The starting design is a nanobody that lies across helices of its target, a bacterial Rieske domain-containing protein.

Target: MPHAKPDELPSGGGGRWPAAGDNFRSVQWGDMEVGYTTTGPLDCTQLYQFGGLPGGVCPCPHYGYIFEGSIRATYPNTDWPDETATAGEVYFFPAGHILIYRERTKALELNPAFALQQCMDAMQRAGQKAERAQRERELQA

Starting nanobody: QLQLVESGGGLVQAGGSMRLSCAASRNIALDVVGWHRQAPGKQRELVAKIFLPFTDYADSVKGRFTISRDNTKNTVYLQMNSLKVEDTAVYYCAALNVLDVERYWGQGTQVTVSS

Predicted starting complex, target first:
Amino acid sequence: MPHAKPDELPSGGGGRWPAAGDNFRSVQWGDMEVGYTTTGPLDCTQLYQFGGLPGGVCPCPHYGYIFEGSIRATYPNTDWPDETATAGEVYFFPAGHILIYRERTKALELNPAFALQQCMDAMQRAGQKAERAQRERELQA
Amino acid sequence: QLQLVESGGGLVQAGGSMRLSCAASRNIALDVVGWHRQAPGKQRELVAKIFLPFTDYADSVKGRFTISRDNTKNTVYLQMNSLKVEDTAVYYCAALNVLDVERYWGQGTQVTVSS
């Protein structure tokens, strides 16, 4: 499939991410994951740390275009300035960032598939870790 | 503190559709949010959960139910299609914050599927 409308991309990456539906659509073309996402409001600062990403930052560079909303990228381990991309802009956020979505944001985002998988795995681990901890509290209460 | 309020339940005929809503008193973007149900005489069971883009479903509802969220409204939804009599239960919303590992429950909403 050499082309598609963003809203026709497979939901949940065609099952690779068992995530729901219309908020995350993507396909892997070659080494790139081409995504159409609806995200936020969400501040990833504590989530990246809790998920165990090295240095608390995302290792996946993001290349994209914003249809609605905005994305703020911060680079806490560098001297680089914070950047905010808004609707109508293309963007490049190098690896080493933390993303902050202050509003509902729709974007087309192209990511190296292996690096995106690292981020997605860390986020999934954060949820699983919390669920295990909660179950243990209930058994010992 | 977190308060969860379910709505959207009621009576529906088999084969019909219904949408449940769970409104939270704070931002739940960093919560694992789930719908659970308890049928008469049965244990409460997980139906669906959502965390970030990740969802999971009980086998009995896969393909028929869809969980979704709108973080701008601090609300999680359960779209229930092709309803069966065995889906009759009280449906509860639950949220588990991943940072402090605290779980909160709503009061529940009744869903009744008639044949």

Structures and binding changes here are computed predictions, not experimental observations. Numbering is sequential along each chain, not by antibody convention, and every mutation is in the binder.

In CDR1, L30 rests on target L42 and L47. In CDR2, F51, L52 and F54 cover a largely nonpolar surface around target M123, while K49 pairs with target E131. CDR3 follows the target helix from A130 to R137.

## Mutant 1: P53G, T55I

With P53G and T55I in CDR2, predicted affinity decreases relative to the starting design, which remains the parent sequence. P53 only grazes the target, whereas glycine forms a backbone hydrogen bond with target A20. Position 55 still meets target A19. Added loop flexibility may outweigh the new bond.

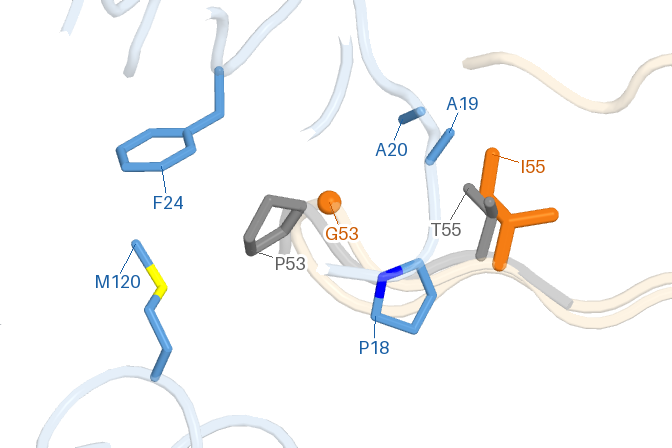
P53G and T55I, with old side chains gray and new ones orange, beside target A19 and A20 in blue. Dashes in these pictures mark polar contacts in a single prediction; the text goes by what most predictions agree on, which may be fewer bonds.

## Mutant 2: F51I, V101D

Predicted binding after F51I and V101D is much weaker. In the parent, F51 meets target A126 and G127, and V101 in CDR3 meets target A133, Q134 and R137. The mutant cannot be placed reliably; losing the ring or charging a packed position could be responsible.

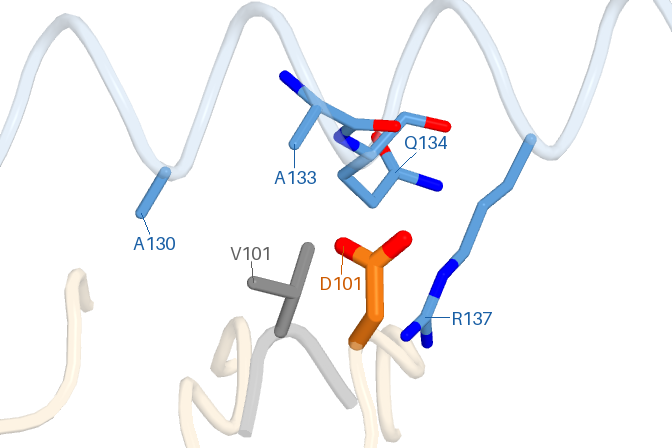
V101D superimposed on the parent's pose, near target A133, Q134 and R137.

## Mutant 3: P53I, F54M, V101Y

Combining P53I, F54M and V101Y yields a binder expected to grip far less firmly than the parent sequence. No dependable structure emerges. Plausibly, CDR2 loses rigidity, methionine fits target M120 and M123 less well, or tyrosine crowds the target helix.

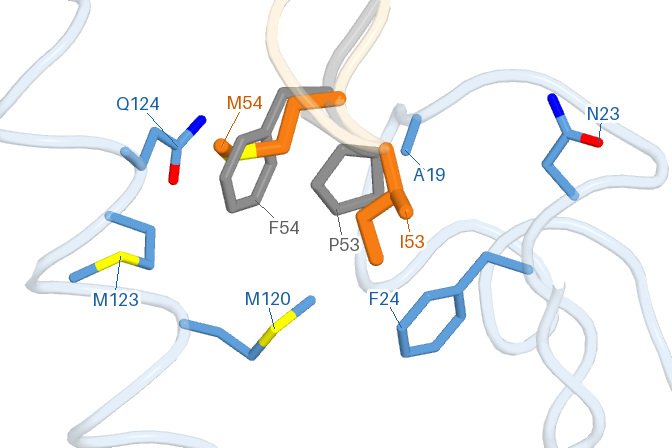
P53I and F54M overlaid on the parent's pose, near target M120, M123 and Q124.

## Mutant 4: V101I, R103L

If you make V101I and R103L in CDR3, predicted binding goes up. Isoleucine keeps valine's contacts and also reaches target A130. L103 gives up arginine's hydrogen bond to target Q134 but still lies against it. Better nonpolar packing at either position may explain the gain, and both mutations enter the parent sequence.

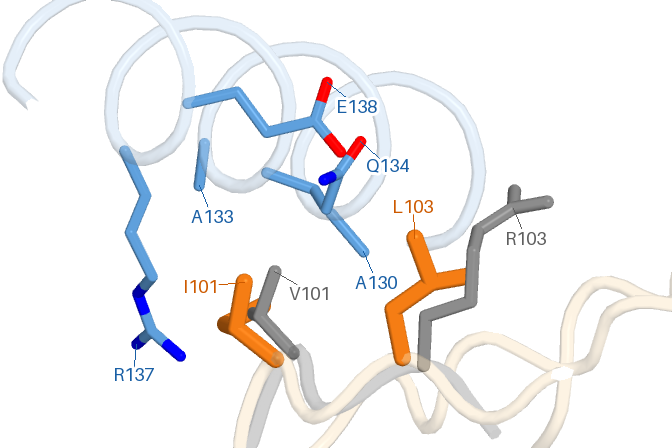
V101I and R103L beside target A130, Q134 and R137.

## Mutant 5: P53G, E102P

With P53G and E102P, computed affinity falls far below that of the parent sequence. There, P53 contacts target W17, A20 and M120, and E102 in CDR3 forms a salt bridge with target R137. The mutant's placement is uncertain, but proline cannot make that bridge and may distort CDR3.

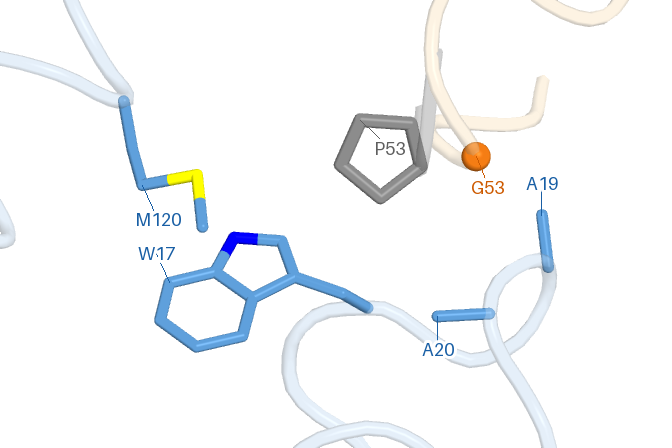
P53G superimposed on the parent's pose, near target W17, A20 and M120.

## Mutant 6: K49R, I101S

Modelled binding after K49R and I101S is much weaker. Arginine preserves the salt bridge to target E131. Serine retains the backbone hydrogen bond to target R137 but loses isoleucine's packing along the helix. That loss is the likelier cause, though neither mutation is tested alone.

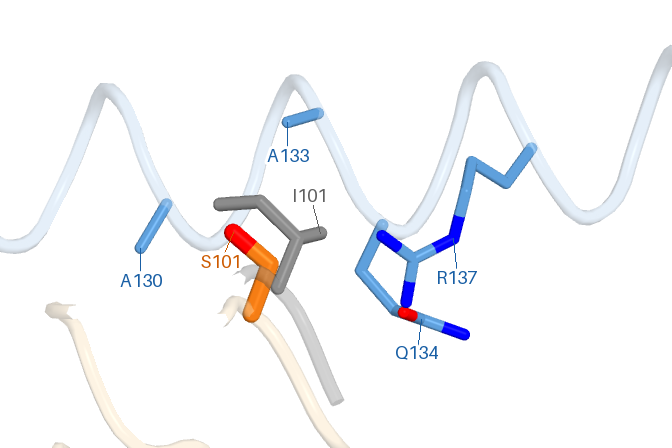
I101S facing target A130, A133, Q134 and R137.

## Mutant 7: V32K, F51L

V32K with F51L yields a binder predicted to hold the target far less firmly. In the parent, V32 in CDR1 and F51 in CDR2 both touch target G127. The mutant's pose is unreliable, but glycine leaves a flat patch that may suit a ring better than leucine or charged lysine.

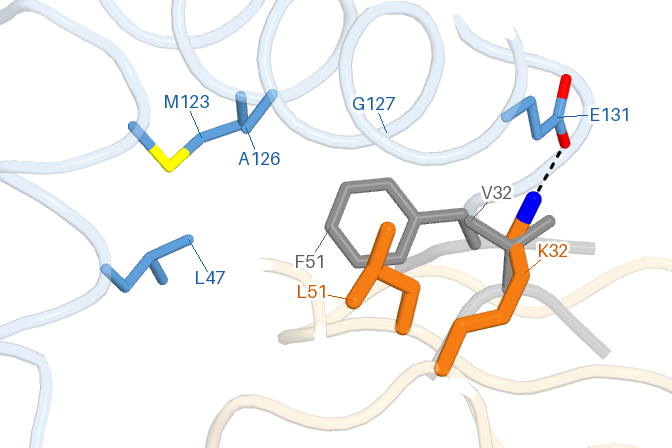
V32K and F51L near target G127 and E131.

## Mutant 8: P53G, I101V

If you make P53G and I101V, predicted binding stays about level, and the parent sequence is kept. Glycine trades proline's packing for a backbone hydrogen bond with target A19, and valine no longer reaches target A130. Elsewhere, F51 gains contact with target L47, while I50 and F54 lose some packing. These changes may offset one another.

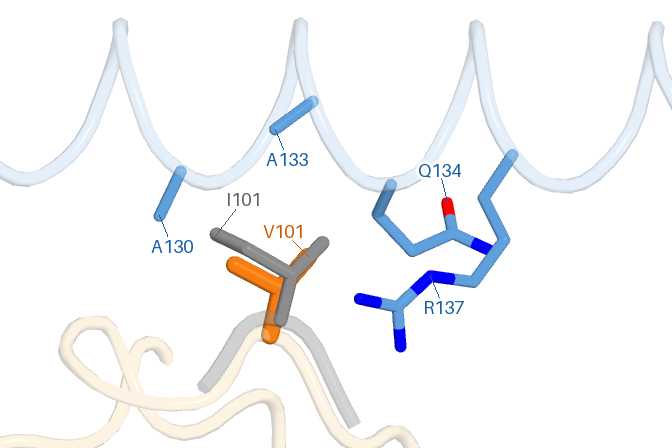
I101V beside target A130, A133, Q134 and R137.

## Mutant 9: I101V, E102P

With I101V and E102P, predicted affinity drops sharply, and no trustworthy pose results. E102P accompanies large losses here and in mutant 5, whereas its two partner mutations are tolerated together in mutant 8. This implicates P102, perhaps because it bends the backbone or removes the charge pairing with target R137.

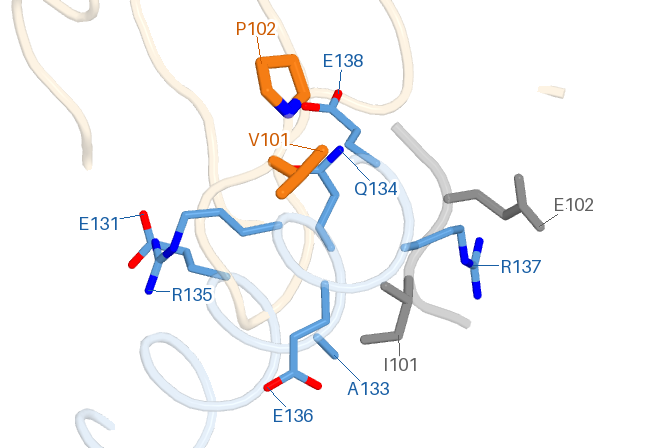
I101V and E102P overlaid on the parent's pose, near target Q134 and R137.

## Mutant 10: A29N, L30Q, F54D

Predicted binding after A29N, L30Q and F54D is stronger. In CDR1, N29 settles against target L42, which alanine only brushed, while Q30 eases away from target L47. D54 exchanges the ring's contacts with target W17, M120 and M123 for a hydrogen bond to target Q124, whose amide suits a carboxylate.

Meanwhile, L52 gains contact with target A20 and M120, and P53 with target M123. Removing the ring may let CDR2 sit closer, although no single mutation can be credited. All three carry forward.

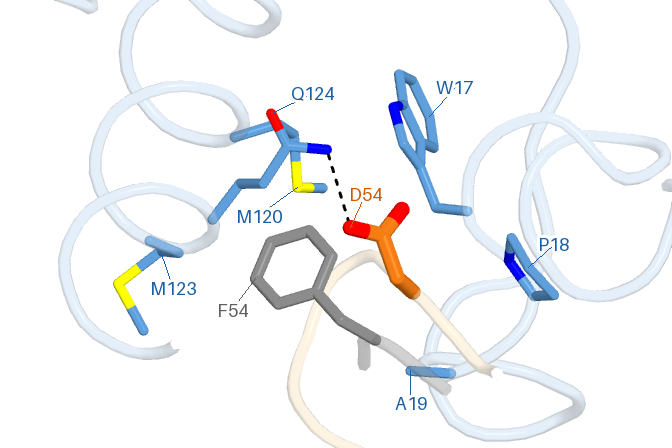
F54D beside target W17, M120, M123 and Q124.

## Mutant 11: L99F, L103Y

L99F with L103Y in CDR3 yields a binder expected to grip less firmly than the parent sequence. L99 contacts target Q46, and phenylalanine adds target L47 and F50. Position 103 makes only glancing contact before and after. The contacts do not explain this loss.

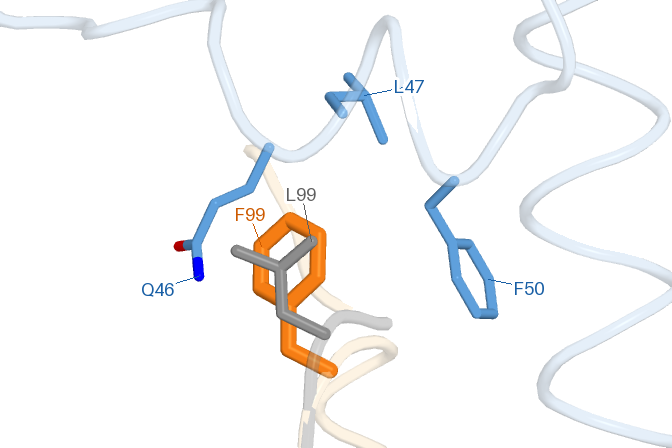
L99F beside target Q46, L47 and F50.

## Mutant 12: N29A, I101V

If you make N29A and I101V, computed binding goes up. A29 keeps the contact with target L42, and V101 gives up only target A130. L52 now reaches target A19, and framework T72 reaches target T38 and T39, although R69 loses a hydrogen bond to target N23. The smaller side chains may allow better overall seating. This becomes the parent sequence.

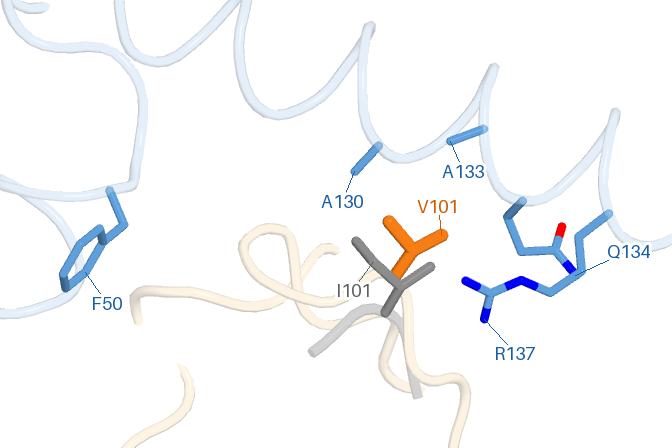
I101V near target A130, A133, Q134 and R137.

## Mutant 13: I50F, V101D

With I50F and V101D, predicted affinity decreases greatly, and the binder has no reliable placement. I50 in CDR2 rests on target A19, where a ring may be too bulky. As in mutant 2, aspartate may also be costly to strip of water where valine meets the helix.

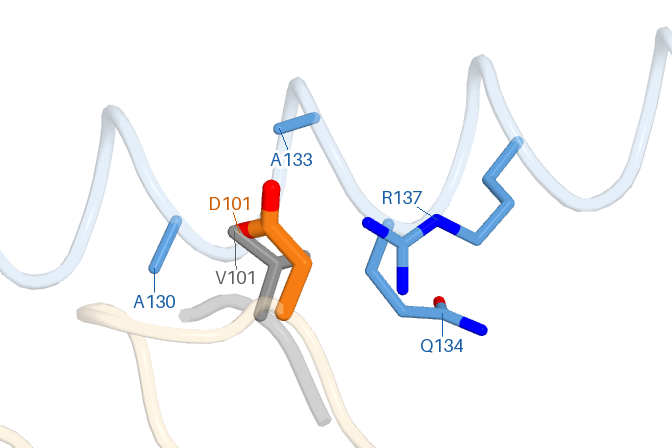
V101D overlaid on the parent's pose, facing target A133, Q134 and R137.

## Mutant 14: V32Y, P53V

Modelled binding after V32Y and P53V is much weaker. In the parent, V32 touches target E131, while P53 nestles against target W17, M120 and Q124 and shares a backbone hydrogen bond with target A19. Without a credible mutant structure, crowding by tyrosine and reshaping of CDR2 remain conjectures.

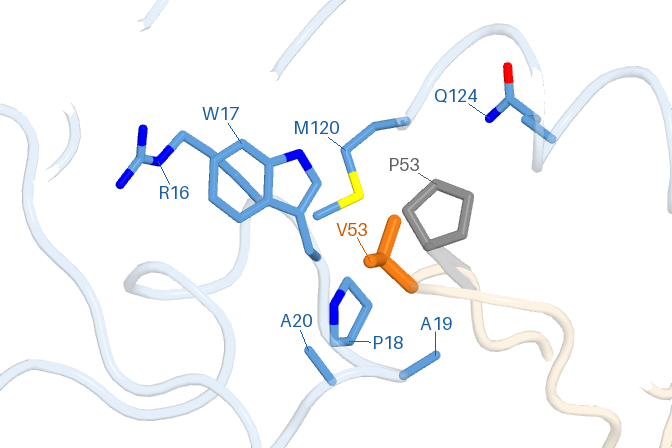
P53V superimposed on the parent's pose, near target W17, A19, M120 and Q124.

## Mutant 15: L52N, T55W

L52N with T55W in CDR2 yields a binder predicted to grip far less firmly. Asparagine only skims target A19, A20 and M120, where leucine sat snugly. Tryptophan keeps threonine's contact with target P18 but loses target A19. A polar amide probably suits this nonpolar patch poorly, though the bulky ring may contribute.

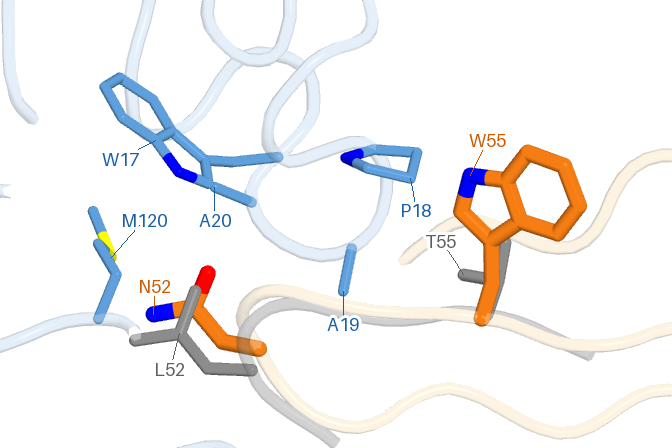
L52N and T55W beside target P18, A19, A20 and M120.

## What this target wants

Mutant 12 is the best design overall, with far stronger predicted binding than the start. Its net mutations are L30Q, F54D and R103L.

Final nanobody: QLQLVESGGGLVQAGGSMRLSCAASRNIAQDVVGWHRQAPGKQRELVAKIFLPDTDYADSVKGRFTISRDNTKNTVYLQMNSLKVEDTAVYYCAALNVLDVELYWGQGTQVTVSS

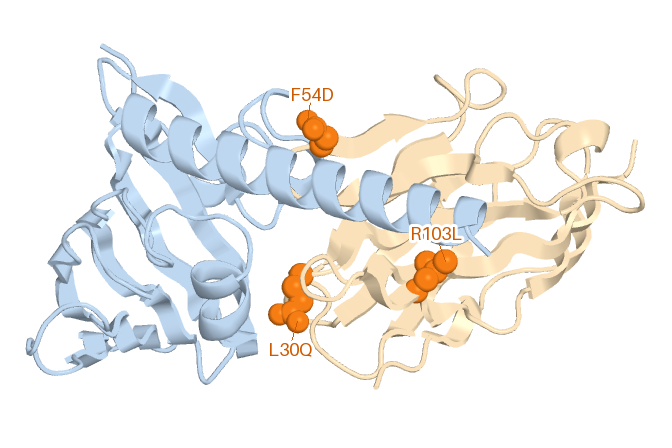
The final complex, with the target pale blue, the binder pale orange and side chains that differ from the start as orange spheres.

The predictions favor a nonpolar CDR2 core: I50, L52 and P53 around target A19 and M120, and F51 over target M123 and G127. Polar partners flank it, with K49 pairing with target E131 and D54 bonding to target Q124. They also favor compact V32 in CDR1 and aliphatic CDR3 side chains along the helix, notably valine or isoleucine at 101.

Predicted binding suffers in mutants with aspartate, serine or tyrosine at 101, proline at 102, asparagine at 52, a large residue at 32, or no ring at 51. Every mutant that introduces an aromatic residue also fares worse. Because the mutations come in combinations, these are trends rather than isolated effects, but they favor a close fit over added bulk.